# Side-chain changes in a minibinder for Zobellella ureidoglycolate lyase

A surface where charged loops meet the edges of strands poses a mixed chemical problem: a binder must cover greasy side chains while giving nearby charges and backbone groups suitable partners. Here an 82-residue helical minibinder faced such a site on ureidoglycolate lyase from Zobellella. All structures were modelled, and every verdict on binding is a prediction drawn from them, not a measurement.

Target sequence: MTLTISAQPLTAAAFAPFGDVIESENQHQFYINDGKALRYHDIARVGIAGSEAHVGISLVDVSPWSLPLAVTLMEKHPKGSQAFIPLDDQPFLILVAPCGTTPAPGDIRAFVSNGRQGINYHADTWHHPIVSLQDQQRFIIVDRIGKDDNCDLHHLEPGQLEVVLG

Starting binder: ESEPEREAREILERDDLSSHFKQQQLLQLARQGGEAARAVFDVYRAKRGSASPANRKFAENLRVLAVVPPEAAEFRELLRRE

Structure prediction before any mutation:
């Protein structure tokens, strides 16, 4: 029997156990440069472990995935946070589970962005690769660059879990 | 050393890629089938049998990734027979 879950709106409150939502809403904000810029301050923090690693900025182009999404793989990065900041206003789908033990299908939460949001996964948070929905979508990634292992994987058998938009 | 064996060795020797990206590139090579799938399977087998926990995790991640589309069908069949 396949568990089917509907993606819920991405909100900072619902996402807080998994990471940060990068958005202007409800931020500490103030004007700088004689009022020429409004800064939304300190929304997300990048963290990494390991003295021979560094923070890098990368681009990724994500091809759209099919819905219903059959969930077969979750991953996590124990040694650093990972931010995905879209360069357009397309919604995208986020699947996460709490850090700790490997996720059962029932532990997985699904969110859909509103087109004005990025995310920053906390280190060690289980997640699916970013799911673009309609068109190829480009993201800025801010994450750990290092040669050592930083990726734990968990496989789910096809047909255990599907995600729909609603 | 065959051409696919050389390609697999060169992926493993990259000093600018994480283990995870090396695993993904090896599976992309294995999607060619034939000698390429065998070359990647030989890497898998050597790392699975290694005393190094890092090498064994590398092999485990290769096996897990092999079931994600697009699939490396011949490599996955070799895994199933093992």

Each mutant was made from, and compared with, the best design so far, called the baseline. Changed positions are always the binder's.

## 1. K to R at position 57

K57, in the binder's fourth helix, lay against the target's D149 and D152, formed salt bridges with both, and hydrogen-bonded to the backbone of C151. With arginine, predicted affinity decreased sharply, and the mutant could not be placed reliably. The charge was preserved, so the broader guanidinium group may have fitted poorly among these partners.

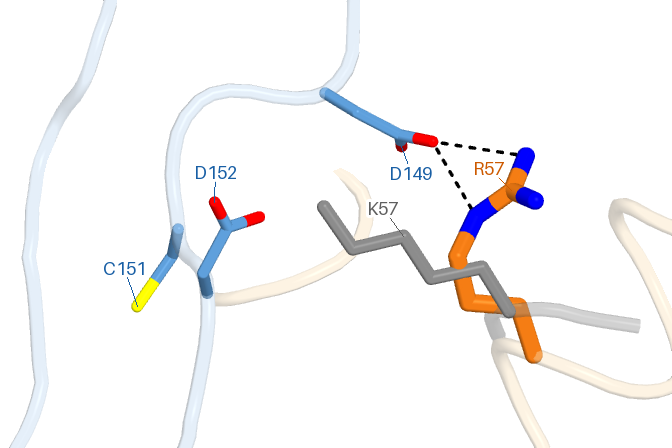
K to R at position 57 near D149, C151 and D152, with the old side chain gray, the new one orange and target residues blue. Here and below, any dashes link polar atoms that lie close in one sampled model; the text follows the consensus of the predictions, so the two can differ.

## 2. S to E at position 19

S19, in the second helix, only grazed the target's K147. The glutamate mutant ranked lower, and its binding position was uncertain. Any attraction to K147 may have been outweighed by the target's nearby aspartates.

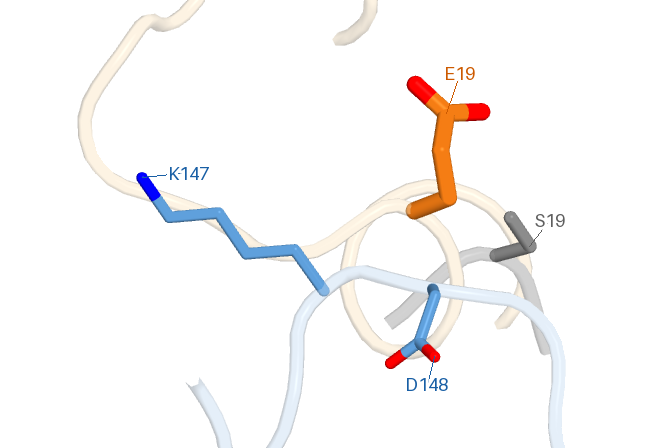
S to E at position 19, laid onto the baseline's pose, near K147 and D148.

## 3. V to F at position 64

V64, in the fourth helix, rested against the target's L153. Phenylalanine was disfavored by the calculation, which found no dependable arrangement of the complex. The ring was possibly too large for the space valine had filled.

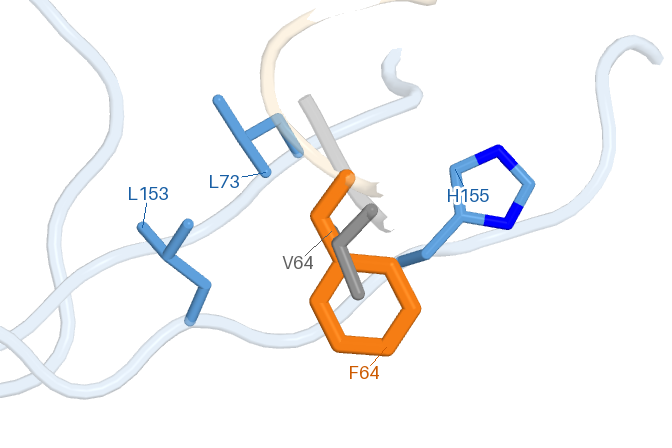
V to F at position 64 near L73, L153 and H155.

## 4. S to P at position 19

This change again replaced the serine that brushed the target's K147. Computed binding went up by a large margin, and the mutant became the baseline. P19 sat against the target's D148 and D149. Proline probably offered a compact, uncharged surface to the acidic loop, and may also have stiffened the start of its own helix.

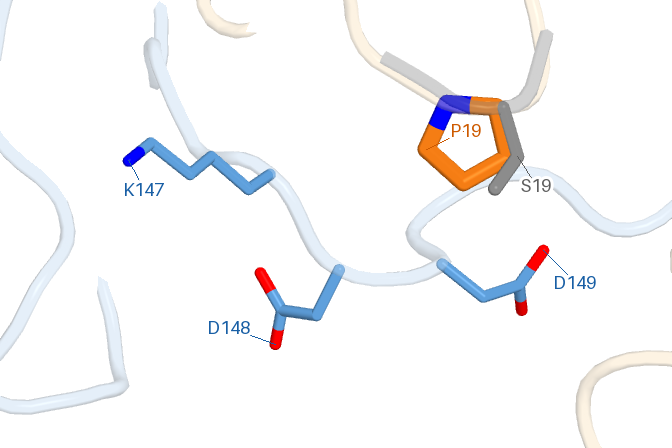
S to P at position 19 near K147, D148 and D149.

## 5. K to A at position 57

In the new baseline, K57 still paired with the target's D149 and D152 and bonded to the C151 backbone. Alanine was expected to hurt greatly. No trustworthy pose emerged, plausibly because a methyl group could supply neither charge nor a hydrogen bond.

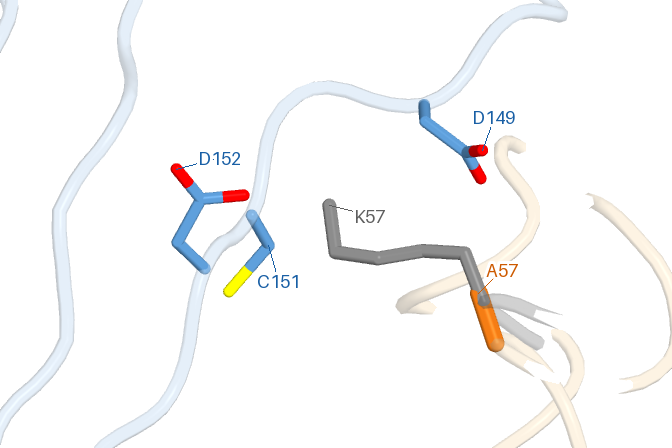
K to A at position 57 near D149, C151 and D152.

## 6. K to R at position 57, with P19 present

Arginine again replaced the lysine linking the target's D149, C151 and D152. The mutant ranked far lower. R57 kept the salt bridge to D149 but not the bonds to D152 or C151, although the backbone of the binder's D15 gained a hydrogen bond to the target's K147. Lysine's compact tip apparently reached partners that arginine could not engage together.

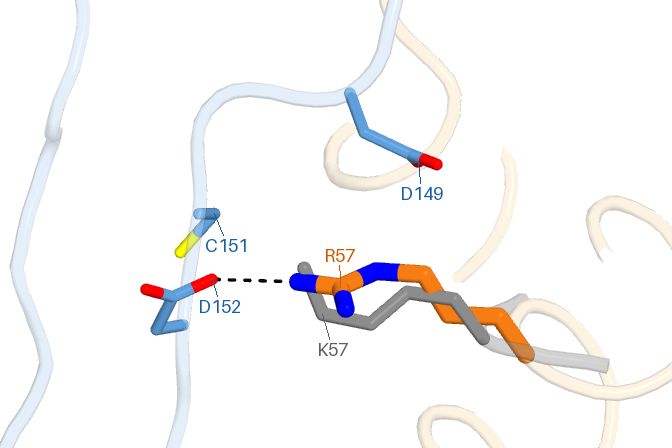
K to R at position 57 near D149, C151 and D152.

## 7. D to F at position 15 and N to A at position 61

D15, in a loop, lightly touched the target's K147. N61, in the fourth helix, hydrogen-bonded to the target's C151 backbone and lay against L153. Predicted affinity decreased steeply. F15 remained marginal, while A61 lost the hydrogen bond and scarcely reached L153. That loss was a likely cause, but the two changes were not separated.

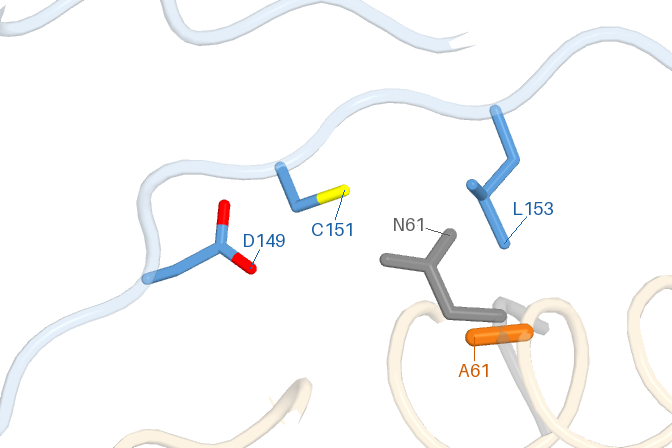
N to A at position 61 near D149, C151 and L153.

## 8. K to G at position 57 and V to A at position 67

K57 held the target's D149, C151 and D152, while V67, at the end of the same helix, leaned on H155. The calculation strongly disfavored the pair. A67 still met H155, but G57 made no lasting contact, and the binder's N61 lost its bond to C151. This suggested that the lysine supported its neighbor's interaction, though glycine may also have loosened the helix and A67 may have contributed.

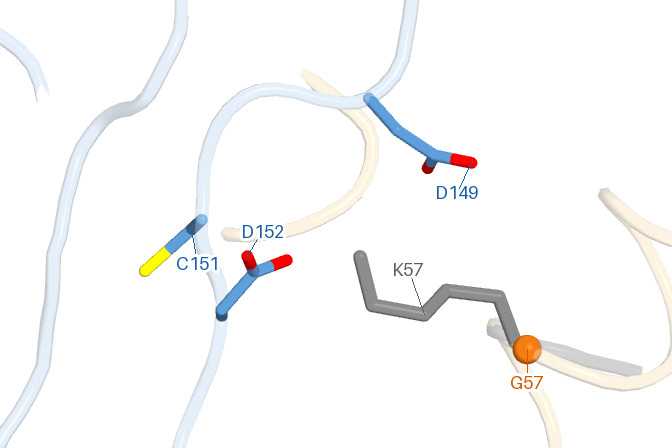
K to G at position 57 near D149, C151 and D152.

## 9. V to S at position 67

Serine replaced the valine touching the target's H155. Computed binding was essentially unchanged, and the baseline was retained. S67 kept the contact, so this position did not seem to require a hydrophobic side chain.

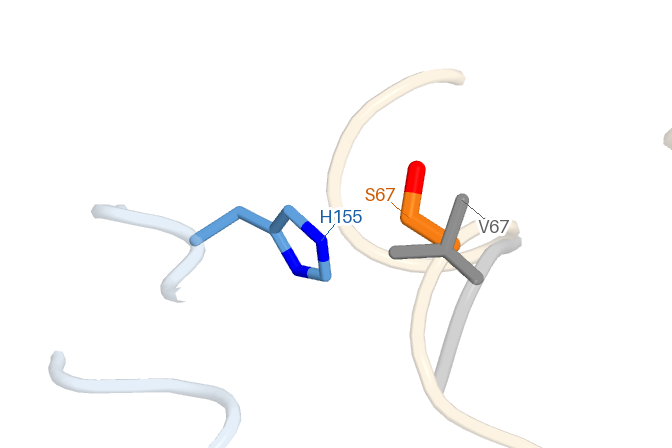
V to S at position 67 beside H155.

## 10. N to D at position 61

N61 bonded to the target's C151 backbone and rested on L153. With aspartate, the mutant ranked lower. D61 still met L153 but lost the hydrogen bond and brought a negative charge close to the target's D149. The shape was similar, so repulsion and the missing amide donor were the likely costs.

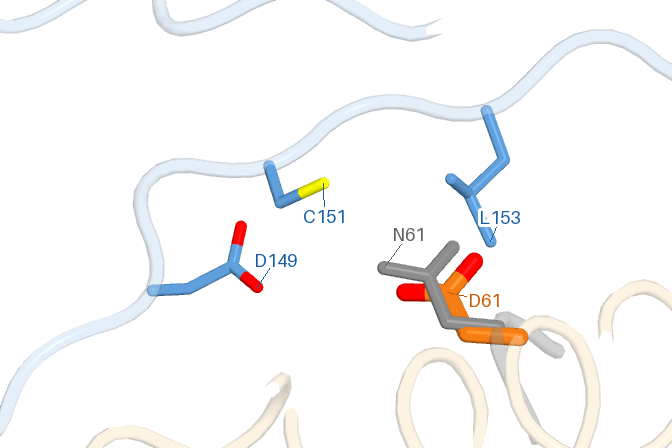
N to D at position 61 near D149, C151 and L153.

## 11. N to S at position 61

The asparagine contacting the target's C151 and L153 was shortened to serine. Predicted affinity decreased. S61 made no bond to C151 and only skimmed L153, suggesting that a neutral polar group also needed sufficient reach.

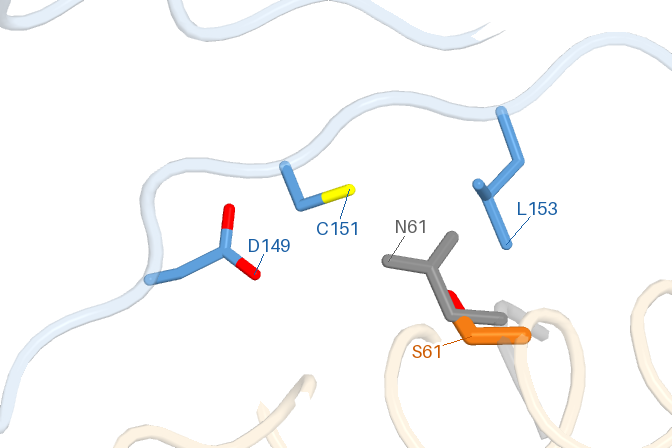
N to S at position 61 near D149, C151 and L153.

## 12. N to E at position 61 and V to I at position 68

N61 engaged the target's C151 and L153, and V68, in the loop after the fourth helix, touched the target's L73. Computed binding went down sharply, with no reliable placement of the binder. Glutamate may have repeated aspartate's charge conflict, but the effect of I68 could not be distinguished.

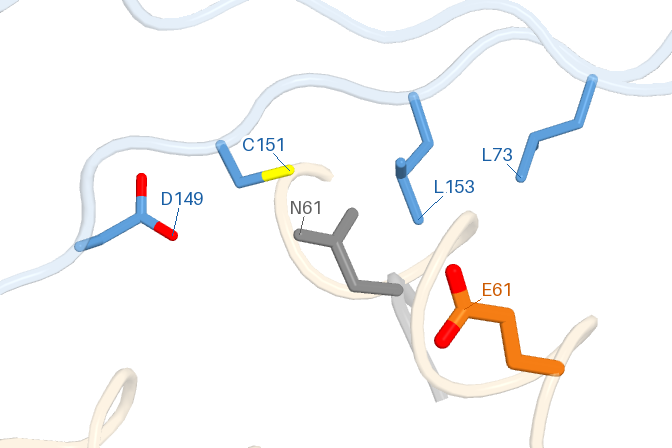
N to E at position 61, laid onto the baseline's pose, near L73, D149, C151 and L153.

## 13. N to L at position 61

Leucine replaced the asparagine that bonded to the target's C151 and lay against L153. The change was expected to hurt severely, and the pose was unresolved. Although similar in size, leucine could not hydrogen-bond through its side chain, and probably left the target backbone without a partner.

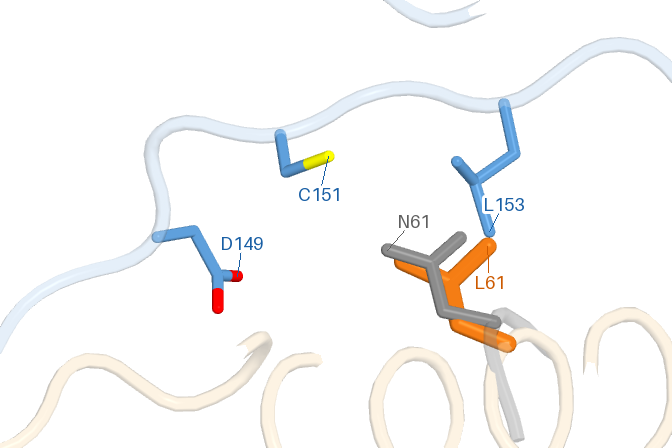
N to L at position 61 near D149, C151 and L153.

## 14. V to E at position 67 and F to L at position 75

V67 touched the target's H155, whereas F75, in the fifth helix, had no persistent target contact. The pair was favored by the calculation, and both changes entered the baseline. E67 lay against H155, and L75 stayed off the interface. Glutamate may have suited the histidine, but the contacts did not explain the gain or assign it to either change.

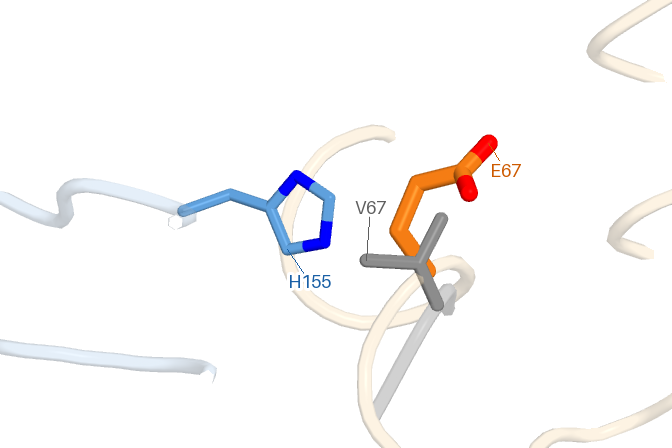
V to E at position 67 beside H155.

## 15. D to G at position 15

In this baseline, the backbone of D15 hydrogen-bonded to the target's K147. The glycine mutant ranked lower. G15 lost that bond and hardly touched K147. Added loop flexibility, or the removal of a negative charge near the lysine, could have been responsible.

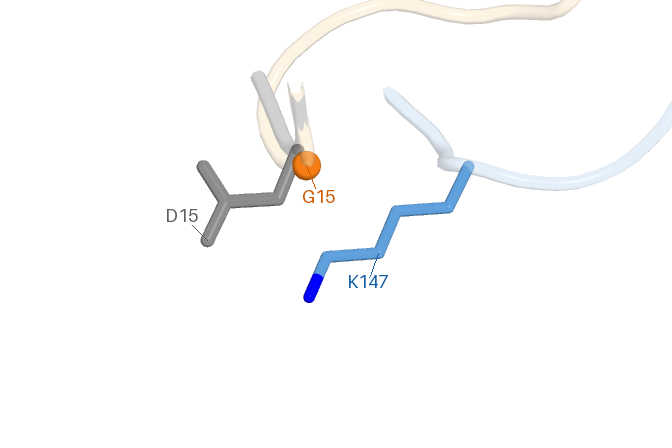
D to G at position 15 beside K147.

## 16. N to D at position 61 and L to I at position 65

N61 and L65, a helical turn apart, both rested on the target's L153, and N61 also bonded to C151. Predicted affinity decreased greatly. D61 again lost that bond and approached the like-charged D149, while I65 nearly lost contact with L153. The drop exceeded that for aspartate alone, hinting at an added cost from isoleucine's different branching, although the baselines differed.

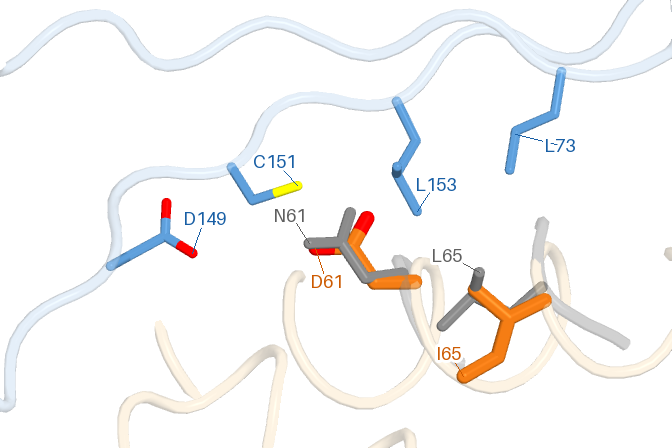
N to D at position 61 and L to I at position 65 near L73, D149, C151 and L153.

## 17. S to Q at position 18

S18, in the loop before the second helix, made only glancing contact with the target's G146. Computed binding went up, and glutamine was carried forward. Q18 hydrogen-bonded to the backbone of the target's R144, probably thanks to its longer reach. Elsewhere, the backbone of the binder's E67 gained a hydrogen bond to the target's H155, while P19 lost contact with D149.

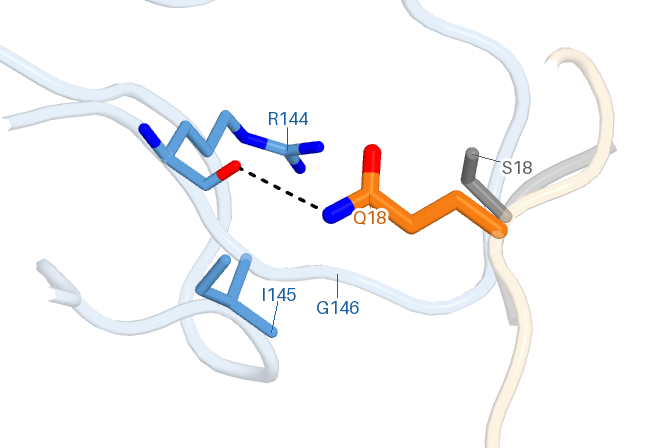
S to Q at position 18 near R144, I145 and G146.

## 18. Q to I at position 18

Isoleucine replaced the glutamine bonded to the target's R144 backbone. The mutant ranked far lower. I18 settled against the target's I145, and the binder's H20 against L153, but the R144 bond disappeared. K57 also lost its salt bridge to D149 and its bond to C151, and E67 lost its backbone bond to H155. The new packing seemed to shift the binder at the expense of its polar contacts.

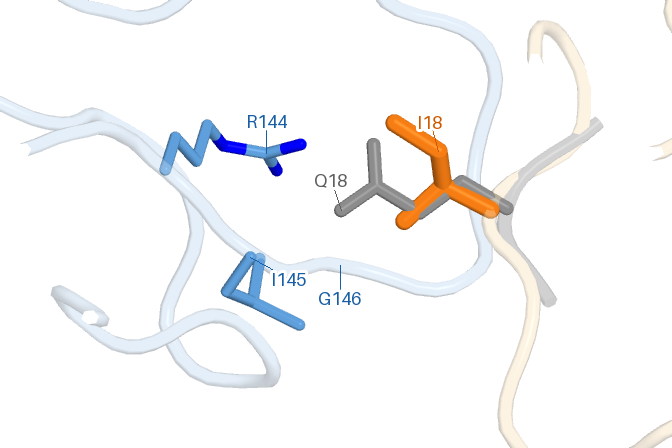
Q to I at position 18 near R144, I145 and G146.

## What the target wants from a binder

The best design was mutant 17, which ranked far above the start and had a confidently predicted interface. It carried Q18, P19, E67 and L75.

Final binder: ESEPEREAREILERDDLQPHFKQQQLLQLARQGGEAARAVFDVYRAKRGSASPANRKFAENLRVLAEVPPEAAELRELLRRE

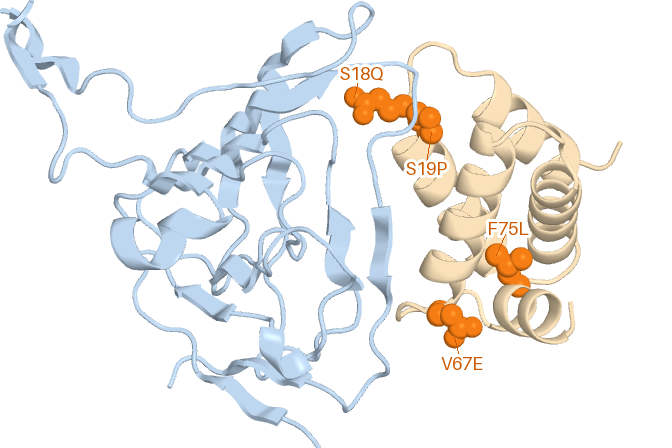
The final complex, with the target pale blue, the binder pale orange and side chains that differ from the start as orange spheres.

The predictions favored precisely placed polar groups: lysine at binder position 57 for the target's D149, D152 and C151 backbone, asparagine at 61 for that same backbone, and glutamine at 18 for the R144 backbone. Proline at 19 suited the target's loop at K147 and D148, and aspartate was preferred to glycine at 15.

Moderately sized aliphatic residues supplied much of the remaining packing, with the binder's V64 and L65 on the target's L153 and V68 on L73. The binder's H20 and P69, never varied, met C151 and T72 respectively. Position 67, beside the target's H155, tolerated polar side chains, though glutamate there was favored only in combination with L75.

The calculations argued against arginine or a shortened side chain at 57, acidic residues at 19 or 61, and an aromatic ring at 64. They also disfavored shortening the amide at 61, or trading the amides at 18 or 61 for hydrophobic side chains.